Biochemist: The target is a prophage protein from Leeuwenhoekiella: MNLQSPTRNPLKRLRCKLFGHNYNLLRQYQTNKKEYECSCCKQQFTEDEHGYLAPLTPKLRRINEVMEKFYLFKHARRQSA

The starting antibody Fv, numbered sequentially along each chain, is: VH: QVQLQESGPGLVKPSETLSLTCTVSGFSISLYAIHWVRQAPGKGLEWLGVIKSEGDTAYNTPFTSRLTISVDTSKNQFSLKLSSVTAADTAVYYCARWDKTALEHWGQGTLVTVSS VL: EIVLTQSPDFQSVTPKEKVTITCRASQSVGNYLHWYQQKPDQSPKLLIKHATTLQSGIPSRFSGSGSGTDFTLTINSLEAEDAATYYCQQNPGYTMTFGQGTKLEIK

Structure prediction before any mutation:
């Protein structure tokens, strides 16, 4: 039942172009990296290296997930030392 | 010490091109986006556009046909050109550096008056 | 484009009072909303970033709250030096807009 593809509705794409995206928080990682989804067109976004929201790709999502795992590992080692 | 300083002619005639520079120091211009913002006397702040660290630009929609933002890395300068000016373009013009979160560093601003 | 609407446009306030300024976005901007102070004949100065994070060097009497579409800047005990115009600004992506501004005057 989960849909991962972007919207196929050209009217919603046009609305977002005219009025801007409506950014709803999708996930916040422990690294404070955030992912968003537009409630209108369903396009997903994450922060790029400059701090702006850019389209979320499967590769970027995987990077965000891996970086969180390293962050959690690093913090667990510091507290046990 | 991050510094940005706008400079330009002060007075521009209607229908001509407004040309400004933003001279920067204290940071590598290849690493930061620079935004241009203006403020008409007694009015609010109006975003004009950005030049990204990669050199790409984006402009506020009303200005897309008249505005050009560029960079000269050899001079540590950013430039703004606004063509076909009218009295409505009279404003203080600012350049500001994007610090990954917000516009933390601003130039002092330079007033440009469009008048015959 | 995302329009930011501030309230009030103008407020005359006595020192030591609590001041609240609101900013409403036409679309959700997450927490990508920032607050600036501008005194006469000066450049804007960053106060609050990401809705709630106080910028280094800004007095603790300033605070920000909100997310999505409704945001608030609060000055807990107004000082005379806080007389200025305040702007909110949004930028989830590379483009941005400012609110129309709120001018605070003393008395």
């Amino acid at each position: 039942m989960n849909l991962q593809s972007p919207t196929r509705n050209p009217l919603k794409r046009l609305r977002c172009k005219l009025f801007g995206h409506n950014y709803n928080l999708l996930r916040q990682y422990q690294t404070n990296k955030k992912e968003y989804e537009c409630s209108c067109c369903k396009q997903q976004f994450t922060e790029d290296e400059h701090g702006y929201l850019a389209p979320l790709t499967p590769k970027l999502r995987r990077i965000n997930e891996v970086m969180e795992k390293f962050y959690l590992f690093k913090h667990a080692r510091r507290q046990s030392a | 010490q991050v510094q940005l300083q706008e400079s330009g002619p002060g007075l521009v005639k209607p229908s001509e091109t407004l040309s400004l520079t933003c001279t920067v120091s204290g940071f590598s211009i290849s690493l930061y986006a620079i935004h241009w913002v203006r403020q008409a006397p007694g009015k609010g702040l109006e975003w004009l556009g950005v030049i990204k660290s990669e050199g790409d630009t984006a402009y506020n929609t009303p200005f897309t046909s008249r505005l050009t933002i560029s960079v000269d890395t050899s001079k540590n300068q950013f430039s703004l050109k606004l063509s076909s000016v009218t009295a409505a373009d009279t404003a203080v013009y600012y350049c500001a550096r994007w610090d990954k979160t917000a516009l933390e560093h601003w130039g002092q601003g330079t007033l440009v008056t469009v008048s015959s | 484009e995302i329009v930011l609407t501030q309230s009030p446009d103008f407020q005359s306030v006595t020192p030591k009072e609590k001041v609240t300024i609101t900013c409403r976005a036409s679309q959700s901007v997450g927490n990508y909303l920032h607050w600036y102070q501008q005194k006469p004949d000066q450049s804007p100065k960053l106060l609050i970033k990401h809705a709630t994070t106080l910028q280094s060097g800004i007095p603790s009497r300033f605070s920000g709250s909100g997310s999505g579409t409704d945001f608030t800047l609060t000055i807990n005990s107004l000082e005379a030096e806080d007389a200025a115009t305040y702007y909110c600004q949004q930028n989830p992506g590379y483009t941005m807009t400012f609110g129309q501004g709120t001018k605070l005057e003393i008395k």

Structural biologist: All the structures and binding effects here are computed predictions, not laboratory measurements.

Biochemist: Can a mutant with heavy-chain Tyr32 to Ser and light-chain Tyr94 to Leu out-bind the start?

Structural biologist: No, it is predicted to fall short. Light-chain Tyr94 hydrogen-bonds to target Asp48 and rests against target Tyr52, while heavy-chain Tyr32 has no consistent contact. Leucine cannot make that hydrogen bond, but the mutant has no reliable pose to show which replacement hurts. The start remains the working design.

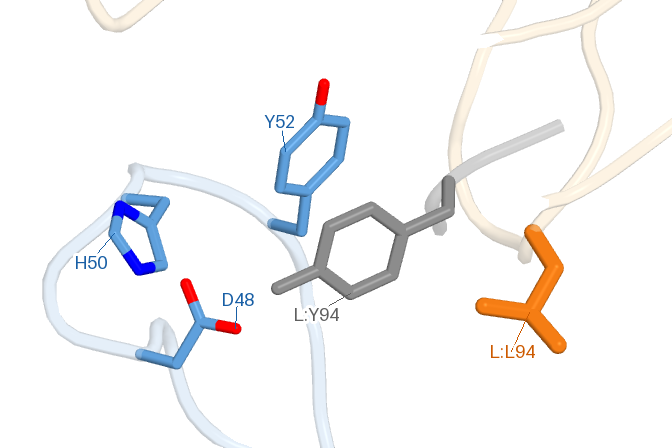
Light-chain Tyr94 (gray) to Leu (orange), overlaid on the earlier pose, with target Asp48, His50 and Tyr52 in blue. Throughout, dashed lines are the polar contacts of just the one model drawn; some don't hold up in repeat predictions, and the text doesn't count them.

Biochemist: Does heavy-chain Tyr32 to Ser alone lose affinity?

Structural biologist: No, it gains predicted affinity and becomes the working design. Neither side chain steadily touches the target. Light-chain Ile2 newly meets target Gly20, but the contacts offer no direct explanation. The previous loss now points to light-chain Leu94.

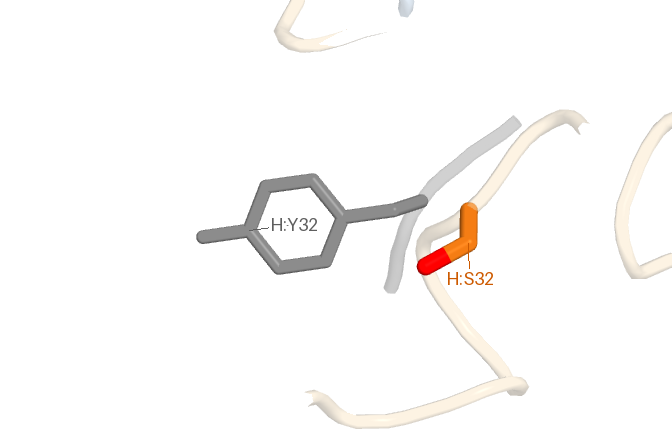
Heavy-chain Tyr32 to Ser, with no target residue near enough to draw.

Biochemist: Tell me whether heavy-chain Leu31 to Asn raises binding.

Structural biologist: It does in the prediction, so it is kept. Both residues only graze target His50, and the contact between light-chain Ile2 and target Gly20 disappears. A polar amide may suit the interface's rim better than a hydrophobic leucine, though the contacts don't establish that.

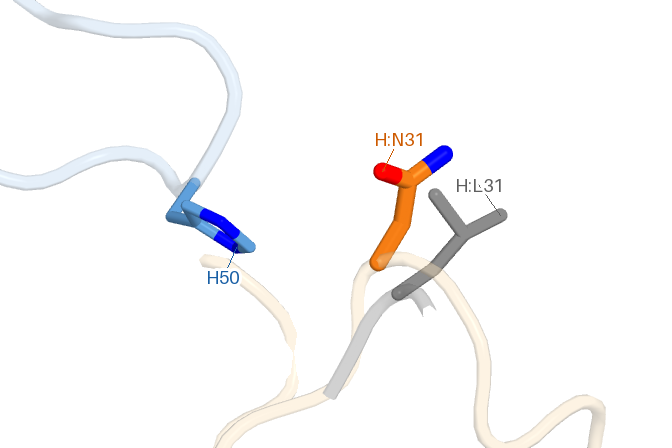
Heavy-chain Leu31 to Asn, beside target His50.

Biochemist: What does light-chain Pro92 to Leu do to the interaction?

Structural biologist: It greatly loosens the modelled interaction. This CDR-L3 proline nestles against target Tyr23 and Leu53 and shares a backbone hydrogen bond with the latter. The leucine mutant cannot be placed with confidence. Proline's ring probably holds the backbone in shape for that pairing, and it stays.

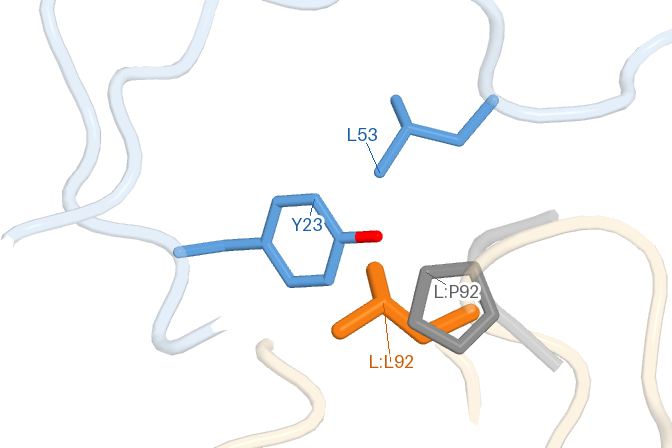
Light-chain Pro92 to Leu, with target Tyr23 and Leu53.

Biochemist: Should I expect light-chain Ser28 to Arg to boost binding?

Structural biologist: Yes, a boost is predicted, and arginine joins the working design. This CDR-L1 position keeps its backbone hydrogen bonds to target Asn22 and Tyr23, and still lies against Asn22. It gives up serine's packing and side-chain hydrogen bond with target Tyr23, but bonds to target Asn24. The longer reach of arginine's hydrogen-bond donors may explain the gain.

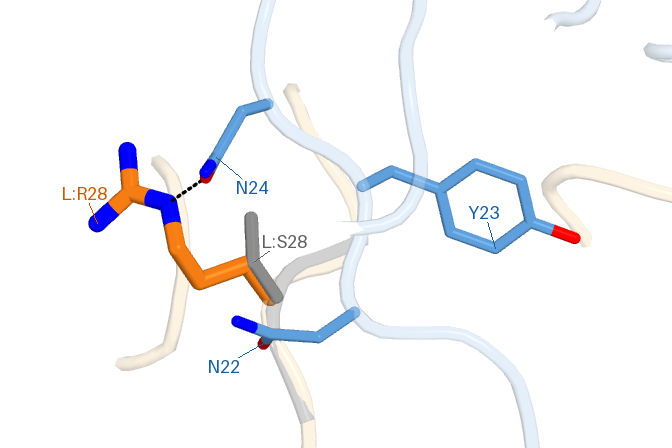
Light-chain Ser28 to Arg, with target Asn22, Tyr23 and Asn24.

Biochemist: Does light-chain Tyr94 to Leu, by itself, cost affinity?

Structural biologist: Yes, much of the predicted affinity is lost, so the mutant is set aside. In the working design the tyrosine leans on target Tyr52. Leucine instead meets target Leu14 and Arg15, outside the usual site, which suggests that the antibody has shifted.

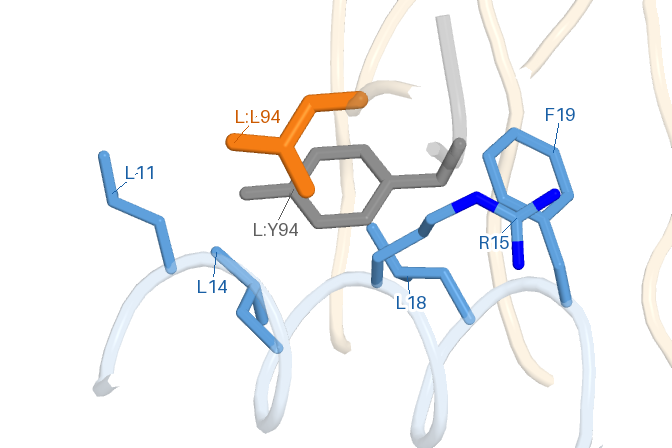
Light-chain Tyr94 to Leu, the old binder overlaid on the new pose, with target Leu11, Leu14, Arg15, Leu18 and Phe19.

Biochemist: Can heavy-chain Lys100 to Gln out-bind the working design?

Structural biologist: No, its computed binding falls far short. Both residues lie against target His50 from CDR-H3, so the contacts don't explain the drop. Lysine's positive charge may matter near target Glu49, where neutral glutamine would offer less attraction.

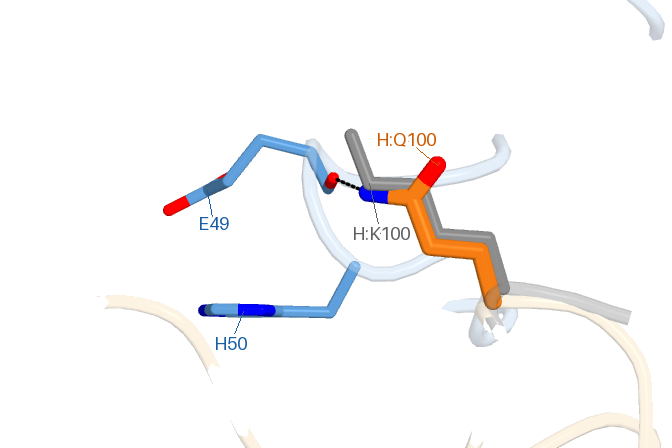
Heavy-chain Lys100 to Gln, with target Glu49 and His50.

Biochemist: Does the light-chain Gly93 to Trp mutant lose affinity?

Structural biologist: Yes, the predicted loss is large. Glycine just brushes target Tyr23, Tyr52 and Leu53, whereas tryptophan presses on target Phe45, Leu53 and Ala54. Light-chain Gln27 moves from target His21 and Asn22 to Leu18 and Phe19. Light-chain Arg28 gains a backbone bond to target Phe19, and light-chain Glu1 loses its own to target Leu18. The bulky ring seems to push the light chain out of register.

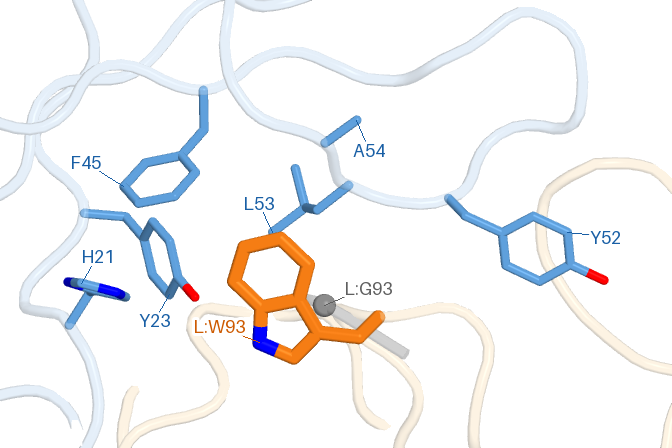
Light-chain Gly93 to Trp, with target Tyr23, Phe45, Tyr52, Leu53 and Ala54.

Biochemist: Tell me whether light-chain Tyr32 to Thr raises binding.

Structural biologist: It doesn't; it sharply lowers predicted binding. This CDR-L1 tyrosine sits against target Tyr36, Glu47 and Leu53 and hydrogen-bonds to that glutamate. The mutant has no dependable pose. Threonine retains a hydroxyl, but is probably too short to deliver it or to cover the same surface.

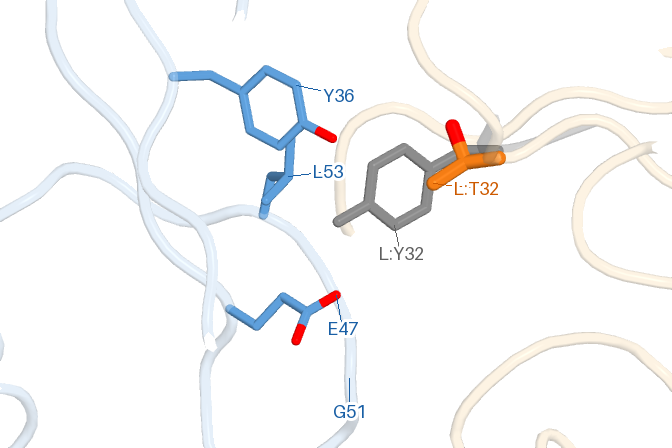
Light-chain Tyr32 to Thr, overlaid on the earlier pose, with target Tyr36, Glu47 and Leu53.

Biochemist: What do heavy-chain Ala33 to Tyr and light-chain Pro92 to Val do together?

Structural biologist: They loosen the predicted interaction severely. Heavy-chain Ala33 touches target Tyr52, and light-chain Pro92 holds target Tyr23 and Leu53. With both replaced, the docking is uncertain. Tyrosine could crowd the interface and valine could relax the loop, but their effects can't be separated.

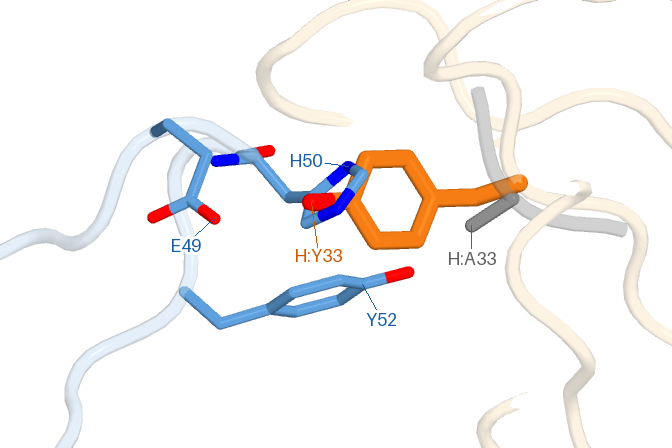
Heavy-chain Ala33 to Tyr, overlaid on the earlier pose, with target Glu49, His50 and Tyr52.

Biochemist: Should I expect a boost from light-chain Tyr32 to Ile?

Structural biologist: No, expect a steep decline, with no trustworthy pose. Isoleucine is hydrophobic, but has neither a flat ring to lay against target Tyr36 and Leu53 nor a hydroxyl for target Glu47. Taken with threonine, this suggests that neither a hydrophobic group nor a short polar one is enough.

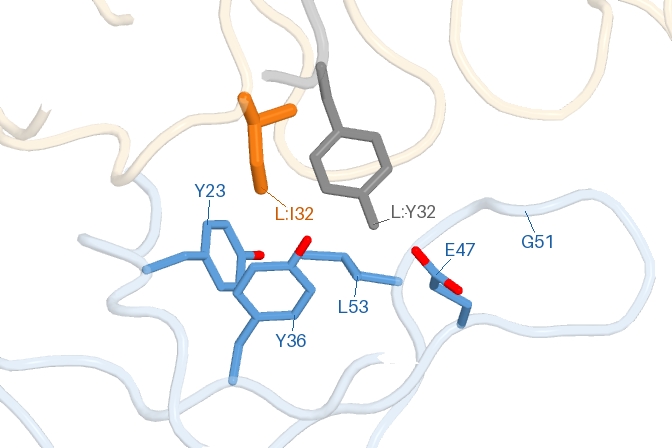
Light-chain Tyr32 to Ile, with target Tyr23, Tyr36, Glu47 and Leu53.

Biochemist: Can heavy-chain Lys100 to His beat the working design?

Structural biologist: No, it is predicted to bind far more weakly. Lysine lies along target His50, while the mutant finds no convincing placement. Histidine is shorter and mostly uncharged, so, as with glutamine, lost reach or charge may be responsible.

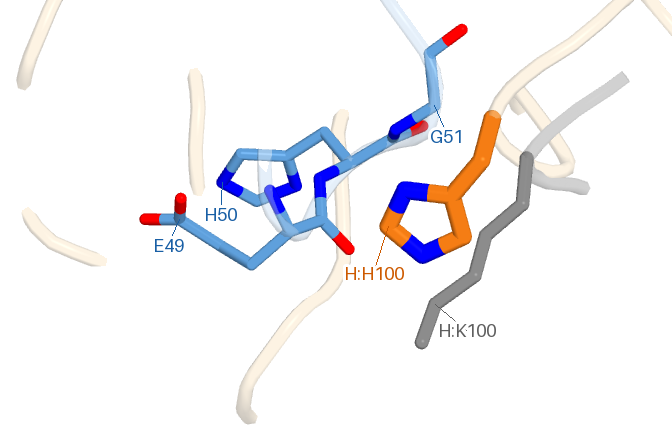
Heavy-chain Lys100 to His, overlaid on the earlier pose, with target Glu49, His50 and Gly51.

Biochemist: Does combining heavy-chain Thr101 to Gly with light-chain Arg28 to Ser lose affinity?

Structural biologist: Yes, modelled affinity drops a long way. Serine recovers its earlier contacts with target Tyr23 but forfeits the bond to target Asn24. Heavy-chain position 101 has no stable contact either way, yet target His50 now packs against heavy-chain Trp98 instead of Lys100. Glycine may let CDR-H3 rearrange, although the loss can't be assigned to it alone.

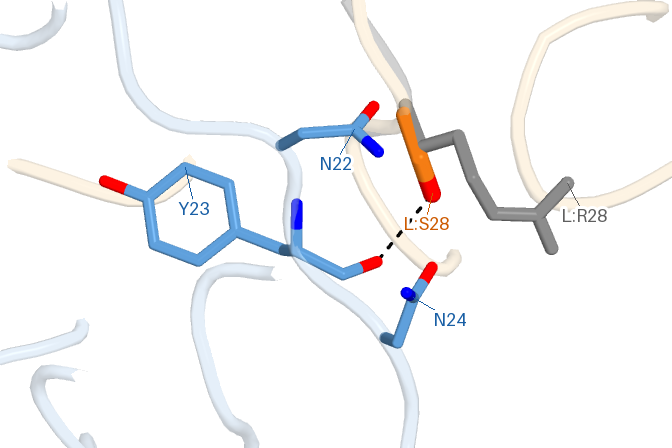
Light-chain Arg28 to Ser, with target Asn22, Tyr23 and Asn24.

Biochemist: Tell me whether light-chain Arg28 to Tyr plus light-chain Tyr32 to Glu raises binding.

Structural biologist: It doesn't; predicted binding is far lower, and the pose is unresolved. The pair removes the side chains that hydrogen-bond to target Asn24 and Glu47. The new glutamate might also repel target Glu47, but neither replacement is tested alone.

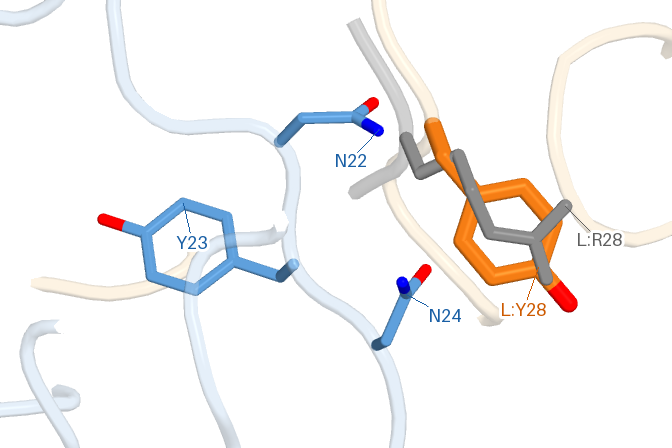
Light-chain Arg28 to Tyr, overlaid on the earlier pose, with target Asn22, Tyr23 and Asn24.

Biochemist: What do light-chain Tyr94 to Leu and light-chain Met96 to Ser do to the interaction?

Structural biologist: They tighten it in the prediction, and both enter the working design. Leucine takes over tyrosine's contact with target Tyr52, while neither methionine nor serine steadily touches the target. Heavy-chain Lys52 gains a salt bridge to target Asp48 and packs against target Tyr52. Since the leucine alone fares badly, the smaller neighbour may give it and the lysine room to settle. Whether the serine helps without the leucine is unknown.

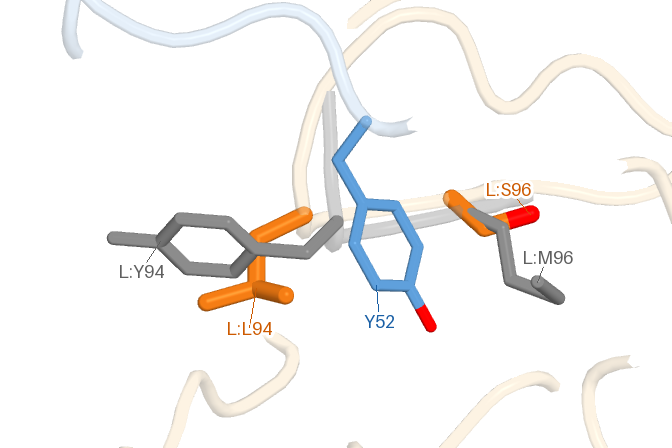
Light-chain Tyr94 to Leu and Met96 to Ser, with target Tyr52.

Biochemist: Should I expect light-chain Pro92 to Ile to boost binding?

Structural biologist: No, expect a large decline. The antibody adopts a different pose, with a backbone hydrogen bond to target Arg15 in place of proline's contacts with target Tyr23 and Leu53. As with leucine here, hydrophobic bulk apparently cannot substitute for proline's constrained shape.

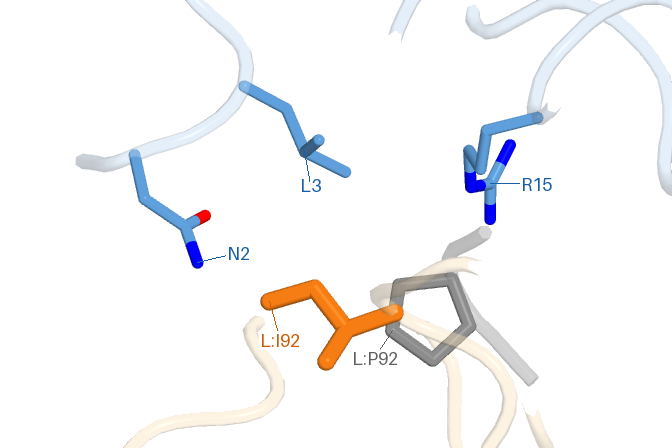
Light-chain Pro92 to Ile, the old binder overlaid on the new pose, with target Asn2, Leu3 and Arg15.

Biochemist: Can light-chain Val29 to Leu out-bind the working design?

Structural biologist: No, the prediction is a tie, so valine stays. It only skims target Tyr23, and leucine makes no lasting contact. This conservative replacement seems to have little to gain or lose at the interface.

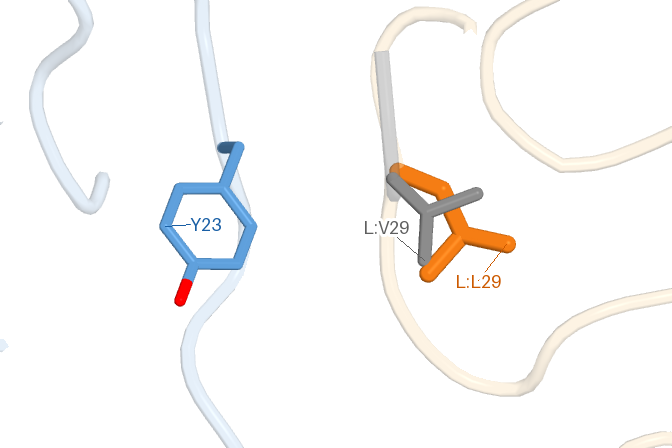
Light-chain Val29 to Leu, with target Tyr23.

Biochemist: Does light-chain Arg28 to Val lose affinity?

Structural biologist: Yes, computed affinity falls heavily, and no pose is well supported. Valine's side chain cannot hydrogen-bond to target Asn24 as arginine's does, or to the target Tyr23 backbone as serine's does. Its branching close to the main chain may also disturb the backbone pairing.

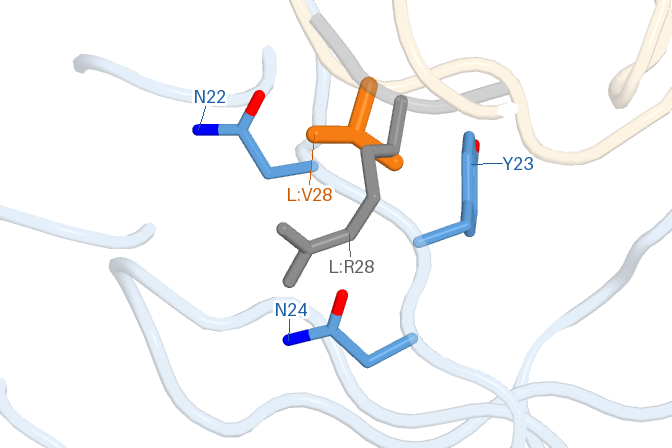
Light-chain Arg28 to Val, with target Asn22, Tyr23 and Asn24.

Biochemist: Which design comes out best overall?

Structural biologist: The one carrying heavy-chain Leu31 to Asn and Tyr32 to Ser, with light-chain Ser28 to Arg, Tyr94 to Leu and Met96 to Ser. It is predicted to bind far better than the start, and its interface is modelled with confidence.

Its sequence is: VH: QVQLQESGPGLVKPSETLSLTCTVSGFSISNSAIHWVRQAPGKGLEWLGVIKSEGDTAYNTPFTSRLTISVDTSKNQFSLKLSSVTAADTAVYYCARWDKTALEHWGQGTLVTVSS VL: EIVLTQSPDFQSVTPKEKVTITCRASQRVGNYLHWYQQKPDQSPKLLIKHATTLQSGIPSRFSGSGSGTDFTLTINSLEAEDAATYYCQQNPGLTSTFGQGTKLEIK

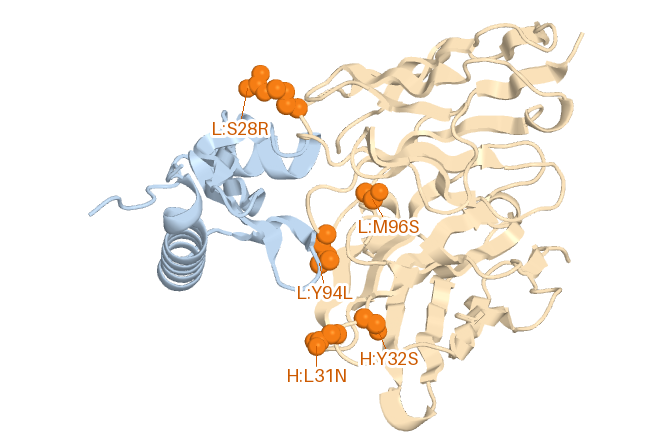
The whole final complex, with the target pale blue, the binder pale orange and the side chains that differ from the start as orange spheres.

Biochemist: What does this target want from a binder?

Structural biologist: The predictions favor a light chain that pairs its backbone with the target's strands at Tyr23 and Leu53. That calls for proline at light-chain 92 and a hydrogen-bonding side chain at light-chain 28, where arginine does best among those tried. Light-chain 32 should be tyrosine, with its ring on target Tyr36 and Leu53 and its hydroxyl on target Glu47.

Around target Asp48, Glu49 and His50, they favor long, positive side chains, supplied by heavy-chain Lys52 and Lys100. Target Tyr52 is enclosed by heavy-chain Ala33, Lys52 and Trp98 and light-chain Leu94, with a hydrogen bond from heavy-chain His35. That leucine is favored only alongside light-chain Ser96, so a replacement that fails alone can still help in combination. Small polar residues are preferred at heavy-chain 31 and 32, for reasons the contacts leave open.

The predictions argue against bulk at light-chain Gly93, branched hydrophobic residues at light-chain 28 or 92, removing the ring at light-chain 32, and shorter, neutral residues at heavy-chain 100.